Designing a nanobody against a Rhodoferax S30EA protein

The target is the sigma 54 modulation protein / S30EA ribosomal protein from Rhodoferax, or possibly one domain of it. The site centres on a helical surface where arginines lie beside exposed hydrophobic side chains.

Target sequence: MHIIVETQGADTQQLSTASEQRLRFALRRLAVFVDTVRVSYRDANGPRGGVDKQCQVQLHLRGRGNIVVKTTASDWYAALQAAIRRAVGRVVKHLQQSRPPHAQPLKRLELAPVDLGTSS

Starting nanobody: EVQLLESGGGLVQPGGSLRLSCAASGRTSSIYVMAWFRQAPGKERELVSEIILNIHTNYADSVKGRFTISRDNSKNTLYLQMNSLKPEDTAVYYCNAITYYNGEEGEYWGQGTLVTVSS

The two are predicted to dock like this:
């Protein structure tokens, strides 16, 4: 699993290192399914500040499909953490849905209900 | 909130066989990884085998061709068939599960079952 960090406009060694370490840890049990992870950062409002630090995580899965997750927060690390949680969930759901050879392949594929219900 | 209960450990001679079981209960539908780990005295816990999303199995090099992992989803039970056992396989074997539910990942461990391979 290759991890590529692009830090245009948010270029710090600390953010790049944290991005790779946190993604590698979070995907440690899923790495066999993931070829490349590309994470990129953007400040949508620039010097105005506010809640617009954007993190995008793109995952190229081995054999099939791409997953793109985009999050926004007031802090780069908060945006990264939210993106990681969504990325793990999207990989799990994508792989569960992409295994219809064990189900009836003639049935239409239904999206699983979103697991992002109310937390409790 | 997943509970894991291992069974099937014991004393066996070299070349013998054992089958370990791990019964899962609780929110088992959220489990996307099940695995066996082992820890020999004085050593770190190591991955023995895992099943990921019922589509990929993995084995440690030291057990390939001798051990077989399987899962019965109707019984929520993980198995490890251990053949051609060696003294080096002596360890406490742990069942492990990883869940994903409502945006959160969980990790759960059983209490372990002792396997002793000795003459």
């Amino acid at each position: 699993m290759h991890i590529i960090v692009e830090t245009q406009g948010a270029d710090t060694q600390q953010l790049s290192t944290a991005s790779e370490q946190r993604l590698r840890f979070a995907l440690r049990r899923l790495a066999v399914f993931v070829d490349t992870v590309r994470v990129s950062y953007r400040d949508a409002n620039g010097p105005r500040g506010g809640v617009d630090k954007q993190c995008q995580v793109q995952l190229h899965l081995r054999g099939r499909g791409n997953i793109v997750v985009k999050t926004t927060a007031s802090d780069w690390y908060a945006a990264l953490q939210a993106a990681i949680r969504r990325a793990v969930g999207r990989v799990v759901k994508h792989l569960q849905q992409s295994r219809p050879p064990h189900a009836q392949p003639l049935k239409r594929l239904e999206l699983a209900p979103v697991d992002l219900g109310t937390s409790s | 909130e997943v509970q894991l209960l291992e069974s099937g450990g014991g004393l066996v001679q070299p070349g013998g066989s054992l089958r370990l079981s791990c019964a899962a209960s609780g929110r088992t539908s959220s489990i996307y990884v099940m695995a066996w780990f082992r820890q020999a005295p004085g050593k770190e816990r190591e991955l023995v085998s895992e099943i990921i999303l019922n589509i990929h199995t993995n084995y440690a090099d030291s057990v390939k061709g001798r051990f077989t992992i399987s899962r019965d989803n109707s019984k929520n039970t993980l198995y490890l068939q251990m053949n051609s056992l060696k003294p080096e396989d002596t360890a406490v074997y742990y069942c492990n599960a990883i869940t994903y539910y409502n945006g959160e990942e969980g990790e759960y461990w059983g209490q372990g079952t002792l396997v002793t391979v000795s003459s």

Every structure and outcome here is a model's prediction, not an experimental result. Numbering runs sequentially along each chain, without an antibody scheme, and each round starts from the parent, the best design so far.

At the start, binder E50 forms a salt bridge with target R29, while binder N96 hydrogen-bonds to that arginine and V33 and I98 pack against it. Binder E105 and E107 pair with target R28. Binder Y32, I52 and L53 cover hydrophobic target residues, including L30, F33 and V92.

1. Introduce E105K and what you get is a large decline in predicted binding. The CDR3 glutamate forms a salt bridge with target R28, and with lysine there the nanobody cannot be placed reliably. The likely cause is that an attractive charge pair becomes a repulsive one.

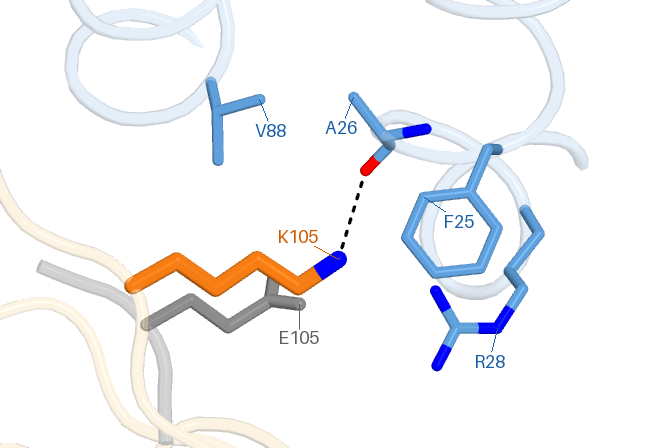
E105K near target F25, A26, R28 and V88, with the old side chain gray, the new one orange and target residues blue. These views use one predicted model apiece and draw its polar contacts as dashes; the description keeps to bonds found in a majority of the models.

2. When Y32W is applied, contact with the target is expected to weaken. This CDR1 tyrosine rests against target L30 and V92, whereas the tryptophan variant has no dependable pose. The larger ring may fit that patch poorly.

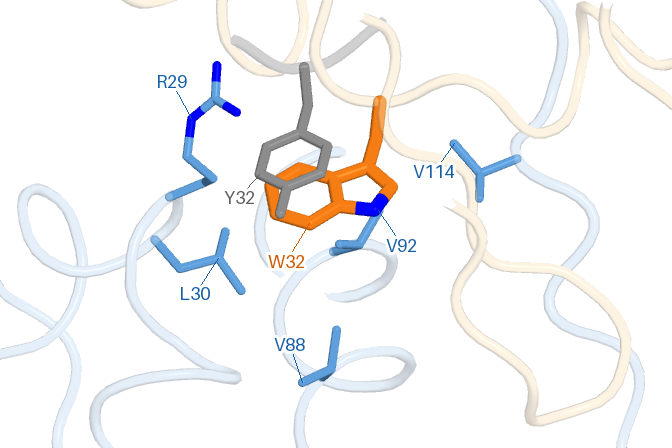
Y32W among target R29, L30, V88, V92 and V114.

3. For G103W, the computed binding call is an improvement on the parent. The CDR3 glycine only grazes target R85 and L116, while tryptophan lies against target R86 in a shifted pose. Aromatic rings pack well on arginine, which plausibly explains the gain. G103W is carried forward.

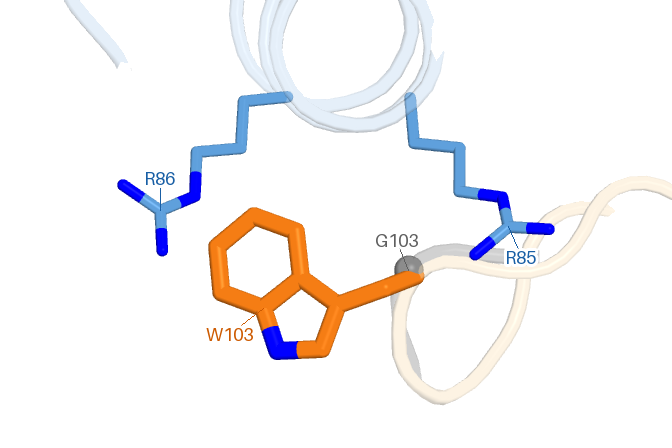
G103W beside target R85 and R86, with the old binder laid onto the new pose.

4. Judged against the parent, the I52M+N96Q+Y100G variant's predicted hold is far looser. In the parent, I52 touches target F33 and N96 hydrogen-bonds to target R29. Binder Y100 bonds to the backbone of target R85 and covers target V88 and G89. No credible complex emerges for the variant. Losing the tyrosine ring looks costly, but the three effects cannot be separated.

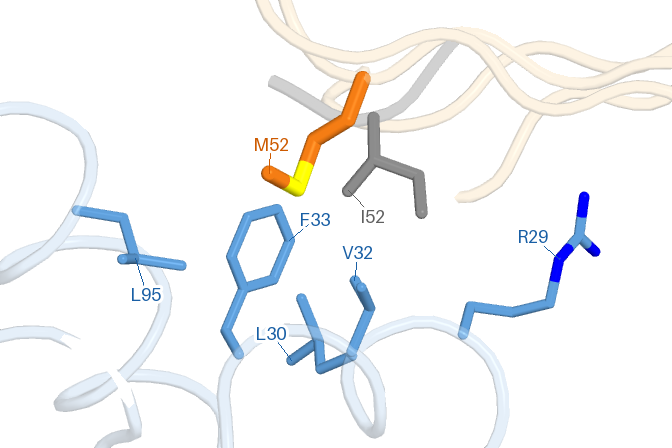
I52M on the earlier pose, near target R29, L30, V32 and F33.

5. With N96D, the predicted binding outlook is strongly negative. Asparagine at the base of CDR3 hydrogen-bonds to target R29, and the aspartate variant finds no reliable pose. An acid beside arginine sounds attractive, but binder E50 already pairs with that residue, so a second negative charge may be costly to bury.

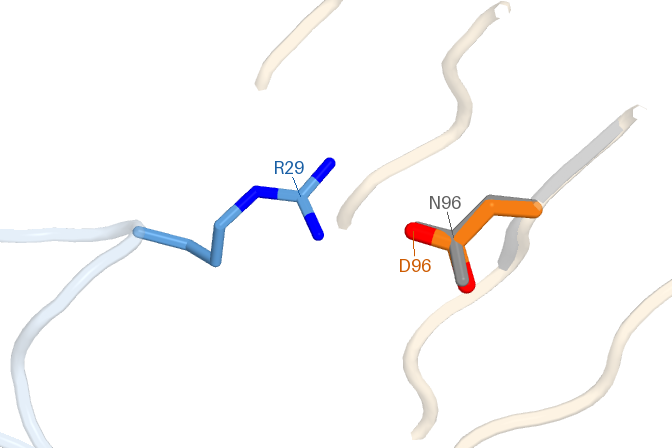
N96D on the earlier pose, beside target R29.

6. Introduce I52W+N96Q+W103G and modelled binding declines sharply. These substitutions alter the residues touching target F33, R29 and R86, respectively, and the variant's placement is uncertain. Returning to glycine presumably gives up the gain from round 3, and the two larger side chains may add crowding.

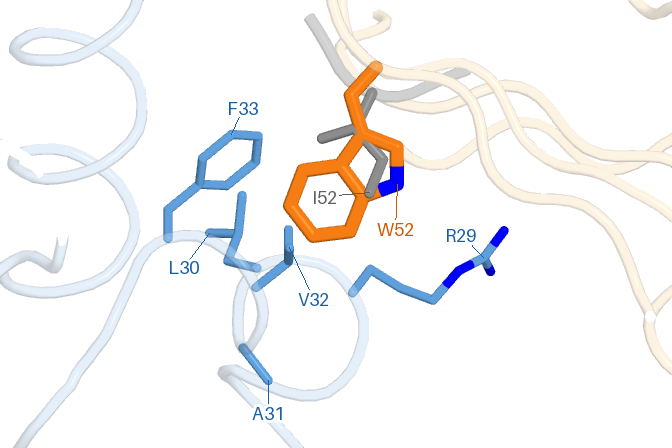
I52W on the earlier pose, near target R29, A31, V32 and F33.

7. When L53M is applied, contact is predicted to weaken greatly. The CDR2 leucine sits against target L95 and Q96, and methionine yields no trustworthy pose. A branched side chain may suit this spot better than a long, flexible one, though the contacts do not explain so large a loss.

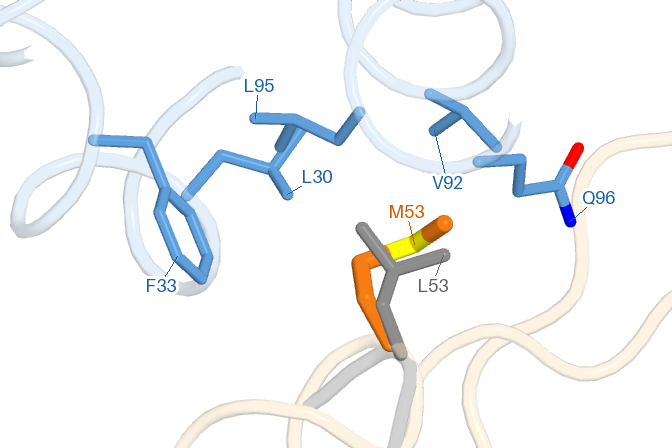
L53M on the earlier pose, near target V92, L95 and Q96.

8. For Y32L+N54S+I55L, the computed call is weaker binding than the parent's. The nanobody adopts a different pose, with its residue 32 touching target R29 and L30 instead of L30 and V92. Binder position 54 has no stable contact before or after, and 55 keeps target F33 and L95. Losing the aromatic ring is one plausible cause, but it is not isolated.

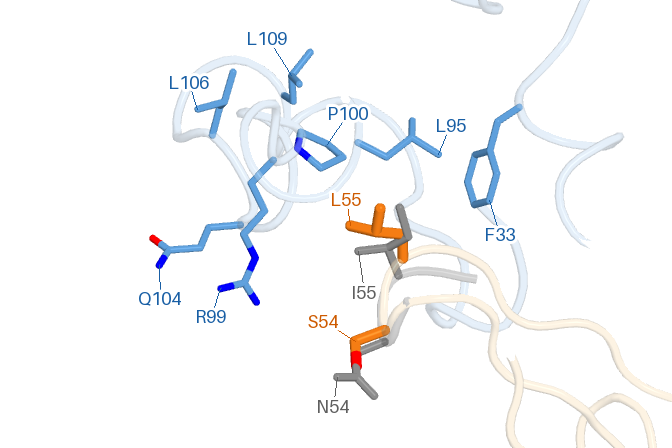
I55L and N54S with target F33, L95, R99 and P100.

9. Against the parent, E50D+H56L+I98L has a much looser modelled hold. Binder E50 and I98 both engage target R29, while binder H56 leans on target V32 and F33. The variant has no convincing pose. Aspartate keeps the charge but may be too short for the salt bridge, and either leucine could also contribute.

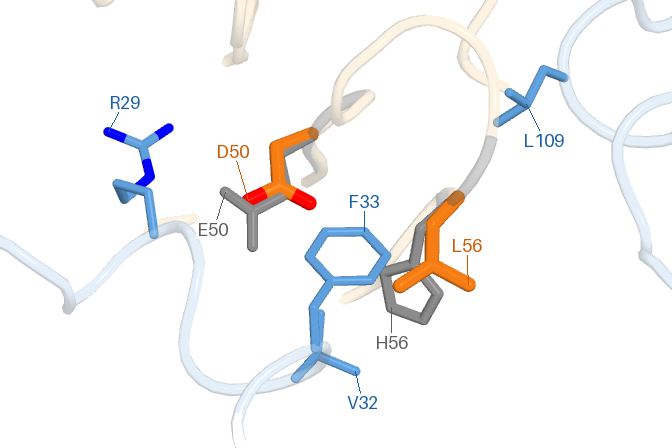
H56L and E50D on the earlier pose, with target R29, V32 and F33.

10. With L53V+I55L+W103E, the predicted binding outlook is positive. As the pose shifts, V53 retains contact with target L95 and Q96, and binder residue 55 moves from target F33 and L95 to P100. Binder E103 still lies against target R86 and adds a salt bridge to it. That charge pair is an appealing explanation, although the credit could be shared. All three substitutions are kept.

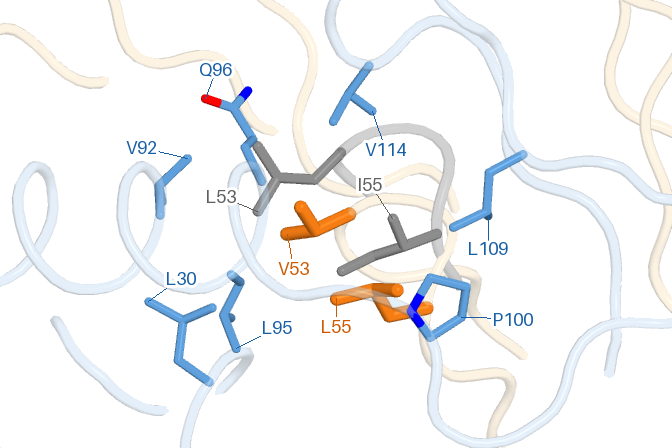
L53V and I55L with target V92, L95, Q96 and P100.

11. Introduce T28S+L55R+T57L and what you get is an improvement in predicted binding. Binder positions 28 and 57 make no lasting contact in either form. Where L55 touches target P100, R55 hydrogen-bonds to the backbone of target Q96 and S98, and the pose shifts. Arginine may suit this spot because the end of a helix exposes carbonyl oxygens. This variant becomes the parent, and its modelled interface includes the target's C-terminal tail, from E110 to T118.

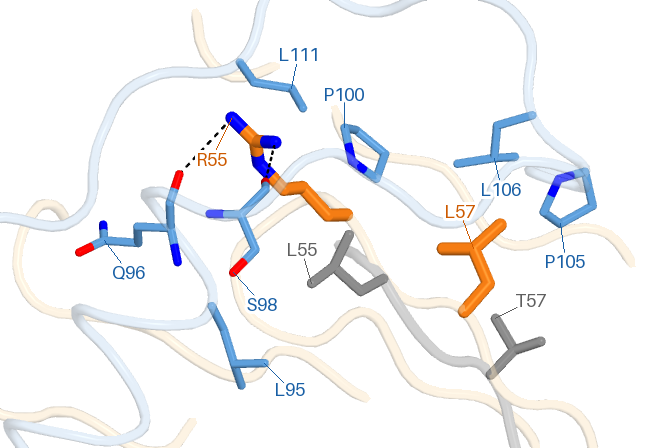
L55R and T57L with target L95, Q96, S98 and P100.

12. When R55L+L57I+I98V is applied, contact is expected to weaken. Binder residue 55 trades its hydrogen bonds for packing against target F33, the smaller V98 hardly reaches target R29, and 57 stays out of contact. The pose shifts, and binder S29, Y32 and N54 lose target D115, V114 and A112, respectively. The cost therefore seems to spread beyond the substituted positions.

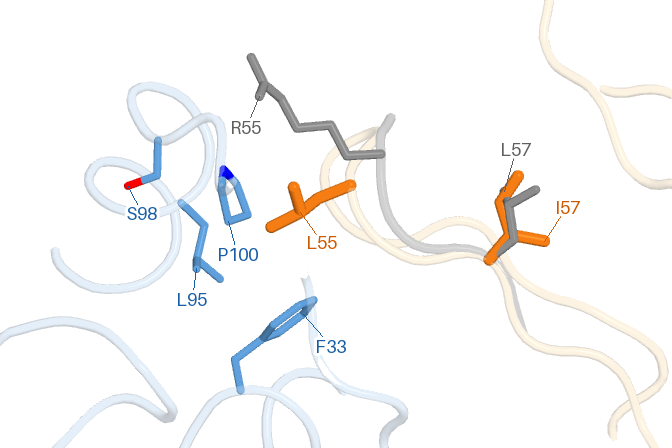
R55L and L57I with target F33, L95, S98 and P100, the old binder laid onto the new pose.

13. For L57I alone, the computed binding call is about unchanged, and the parent stays. Neither side chain at this CDR2 position touches the target consistently. This suggests that the loss in round 12 comes from R55L, I98V or both.

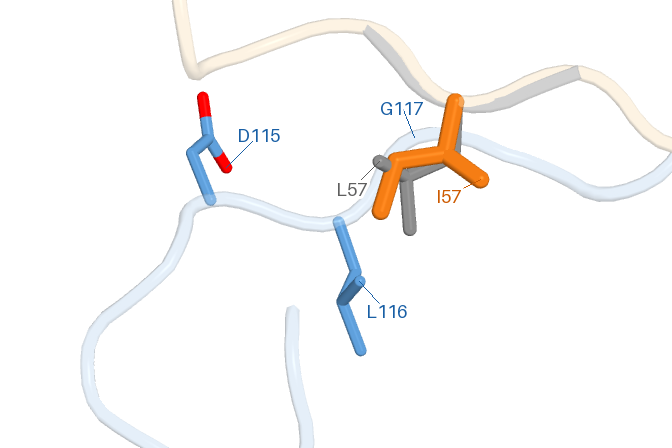
L57I with target D115, L116 and G117, the old binder laid onto the new pose.

14. Judged against the parent, A35Y+R55L+N102Y has a looser predicted hold. In a different pose, Y35 in CDR1 hydrogen-bonds to target R29, which alanine only brushes. Binder L55 settles against target F33, L95 and P100 without the arginine's backbone bonds, and Y102 in CDR3 loses the bonds to target L116 and T118. The new interactions apparently fail to repay those losses.

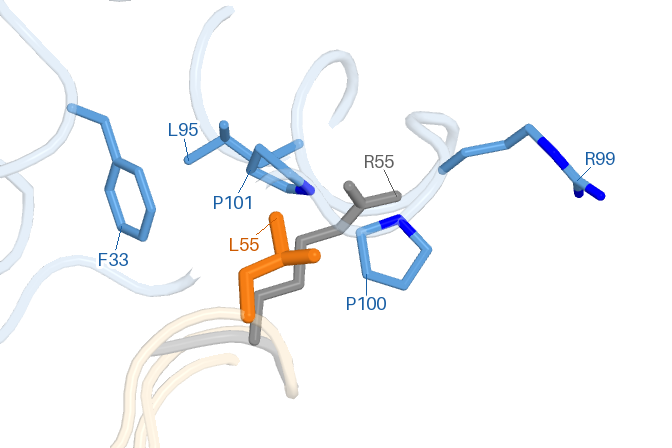
R55L with target F33, L95, R99 and P100, the old binder laid onto the new pose.

15. With I31P+Y32L+Y101F, the modelled binding outlook is strongly negative. Binder residue 31 loses its faint touch on target V114, residue 32 keeps target V92 but drops L30 and V114, and residue 101 lets go of target D115, L116 and G117. In the shifted pose, binder S29, N54 and Y100 also lose their bonds to the target backbone. Binder E105 regains its salt bridge with target R28 and Y100 picks up target V92, but releasing so much of the tail probably outweighs both.

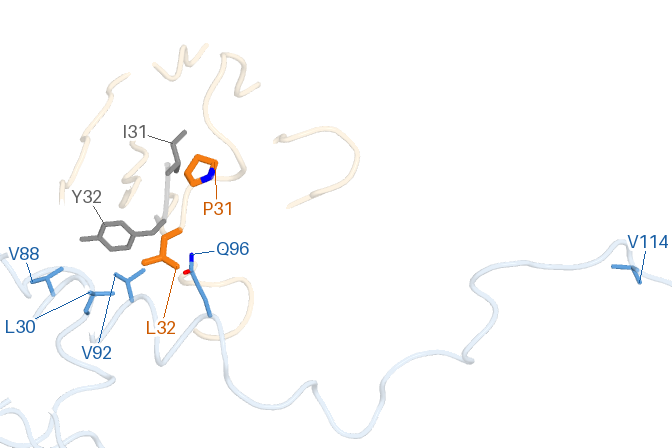
Y32L and I31P with target L30, V88, V92 and V114.

16. Introduce I31W+E50W+N54V and predicted binding falls steeply. In the parent, I31 skims target V114, E50 pairs with target R29, and N54 touches target L111 while bonding to the backbone of target A112. The variant cannot be positioned with confidence. Its side chains can form neither that salt bridge nor that hydrogen bond, and the tryptophans add bulk, so several causes are possible.

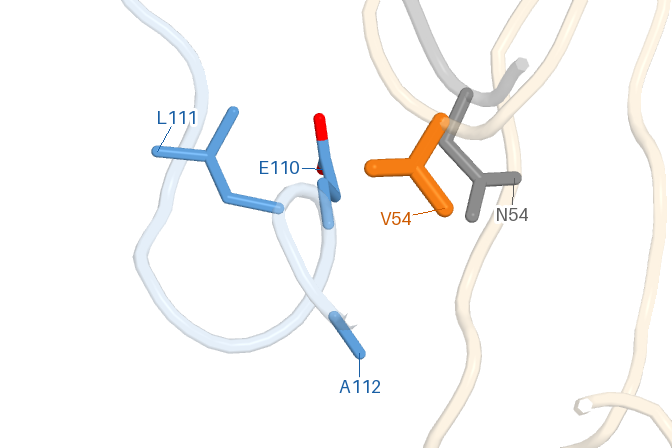
N54V beside target E110, L111 and A112.

17. When Y101T is applied, contact is predicted to weaken. The CDR3 tyrosine lies along target D115, L116 and G117, whereas threonine makes no stable contact. Binder N102 and framework residue N73 also lose their bonds to the backbone of target L116 and E110, respectively. The broad ring probably helps hold the tail where other residues can reach it.

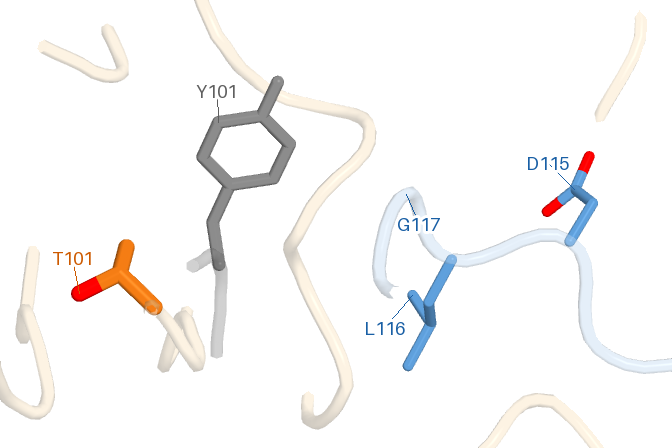
Y101T beside target D115, L116 and G117.

18. For S28T, the computed binding call is essentially unchanged, so the parent keeps serine. Neither residue at this CDR1 position has a steady target contact. Together with round 13, this points to L55R as the likeliest source of the gain in round 11, although it is never tested alone.

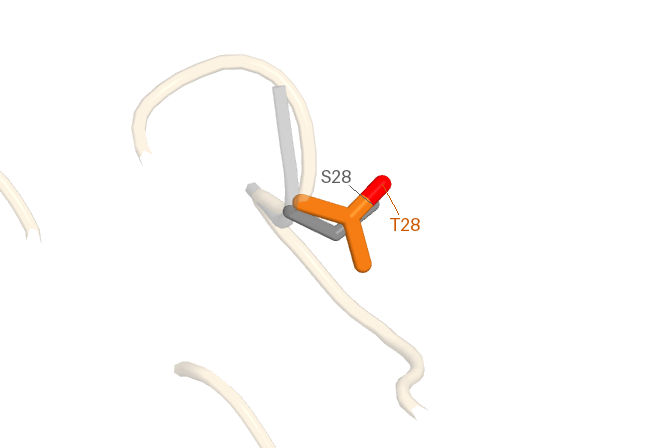
S28T, with no target residue close enough to be drawn.

The best design is the one from round 11, which carries T28S+L53V+I55R+T57L+G103E relative to the start. It is predicted to bind far better than the starting nanobody, with moderate confidence in the modelled interface.

Final sequence: EVQLLESGGGLVQPGGSLRLSCAASGRSSSIYVMAWFRQAPGKERELVSEIIVNRHLNYADSVKGRFTISRDNSKNTLYLQMNSLKPEDTAVYYCNAITYYNEEEGEYWGQGTLVTVSS

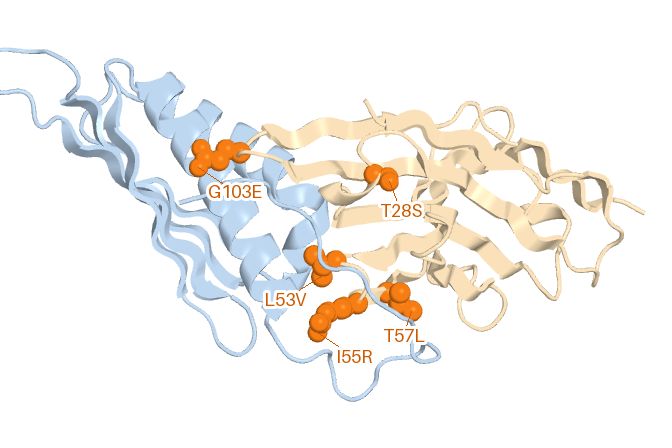
The final complex, with the target pale blue, the binder pale orange and side chains that differ from the start as orange spheres.

So what does this target want? The predictions favor acids placed against its arginines: binder E50 at target R29, E103 at target R86 and E107 at target R28. Around target R29 they also favor keeping the binder's neutral N96 and hydrophobic I98. On the helices, they favor binder Y32 over target L30 and V92, Y100 over target R85, V88 and G89, I52 and H56 against target F33, and a branched aliphatic residue at 53 against target L95 and Q96.

The best modelled interface also grips the target's backbone. Binder R55 bonds near the helix end, while binder S29, N54, N73 and N102 bond along the tail, apparently supported by Y101. Binder positions 28 and 57 tolerate the conservative swaps tried.

The predictions argue against lysine at binder position 105, aspartate at 96, tryptophan at 32, methionine at 53 and threonine at 101. They also disfavor combinations that give up backbone hydrogen bonds, even when another contact appears in exchange.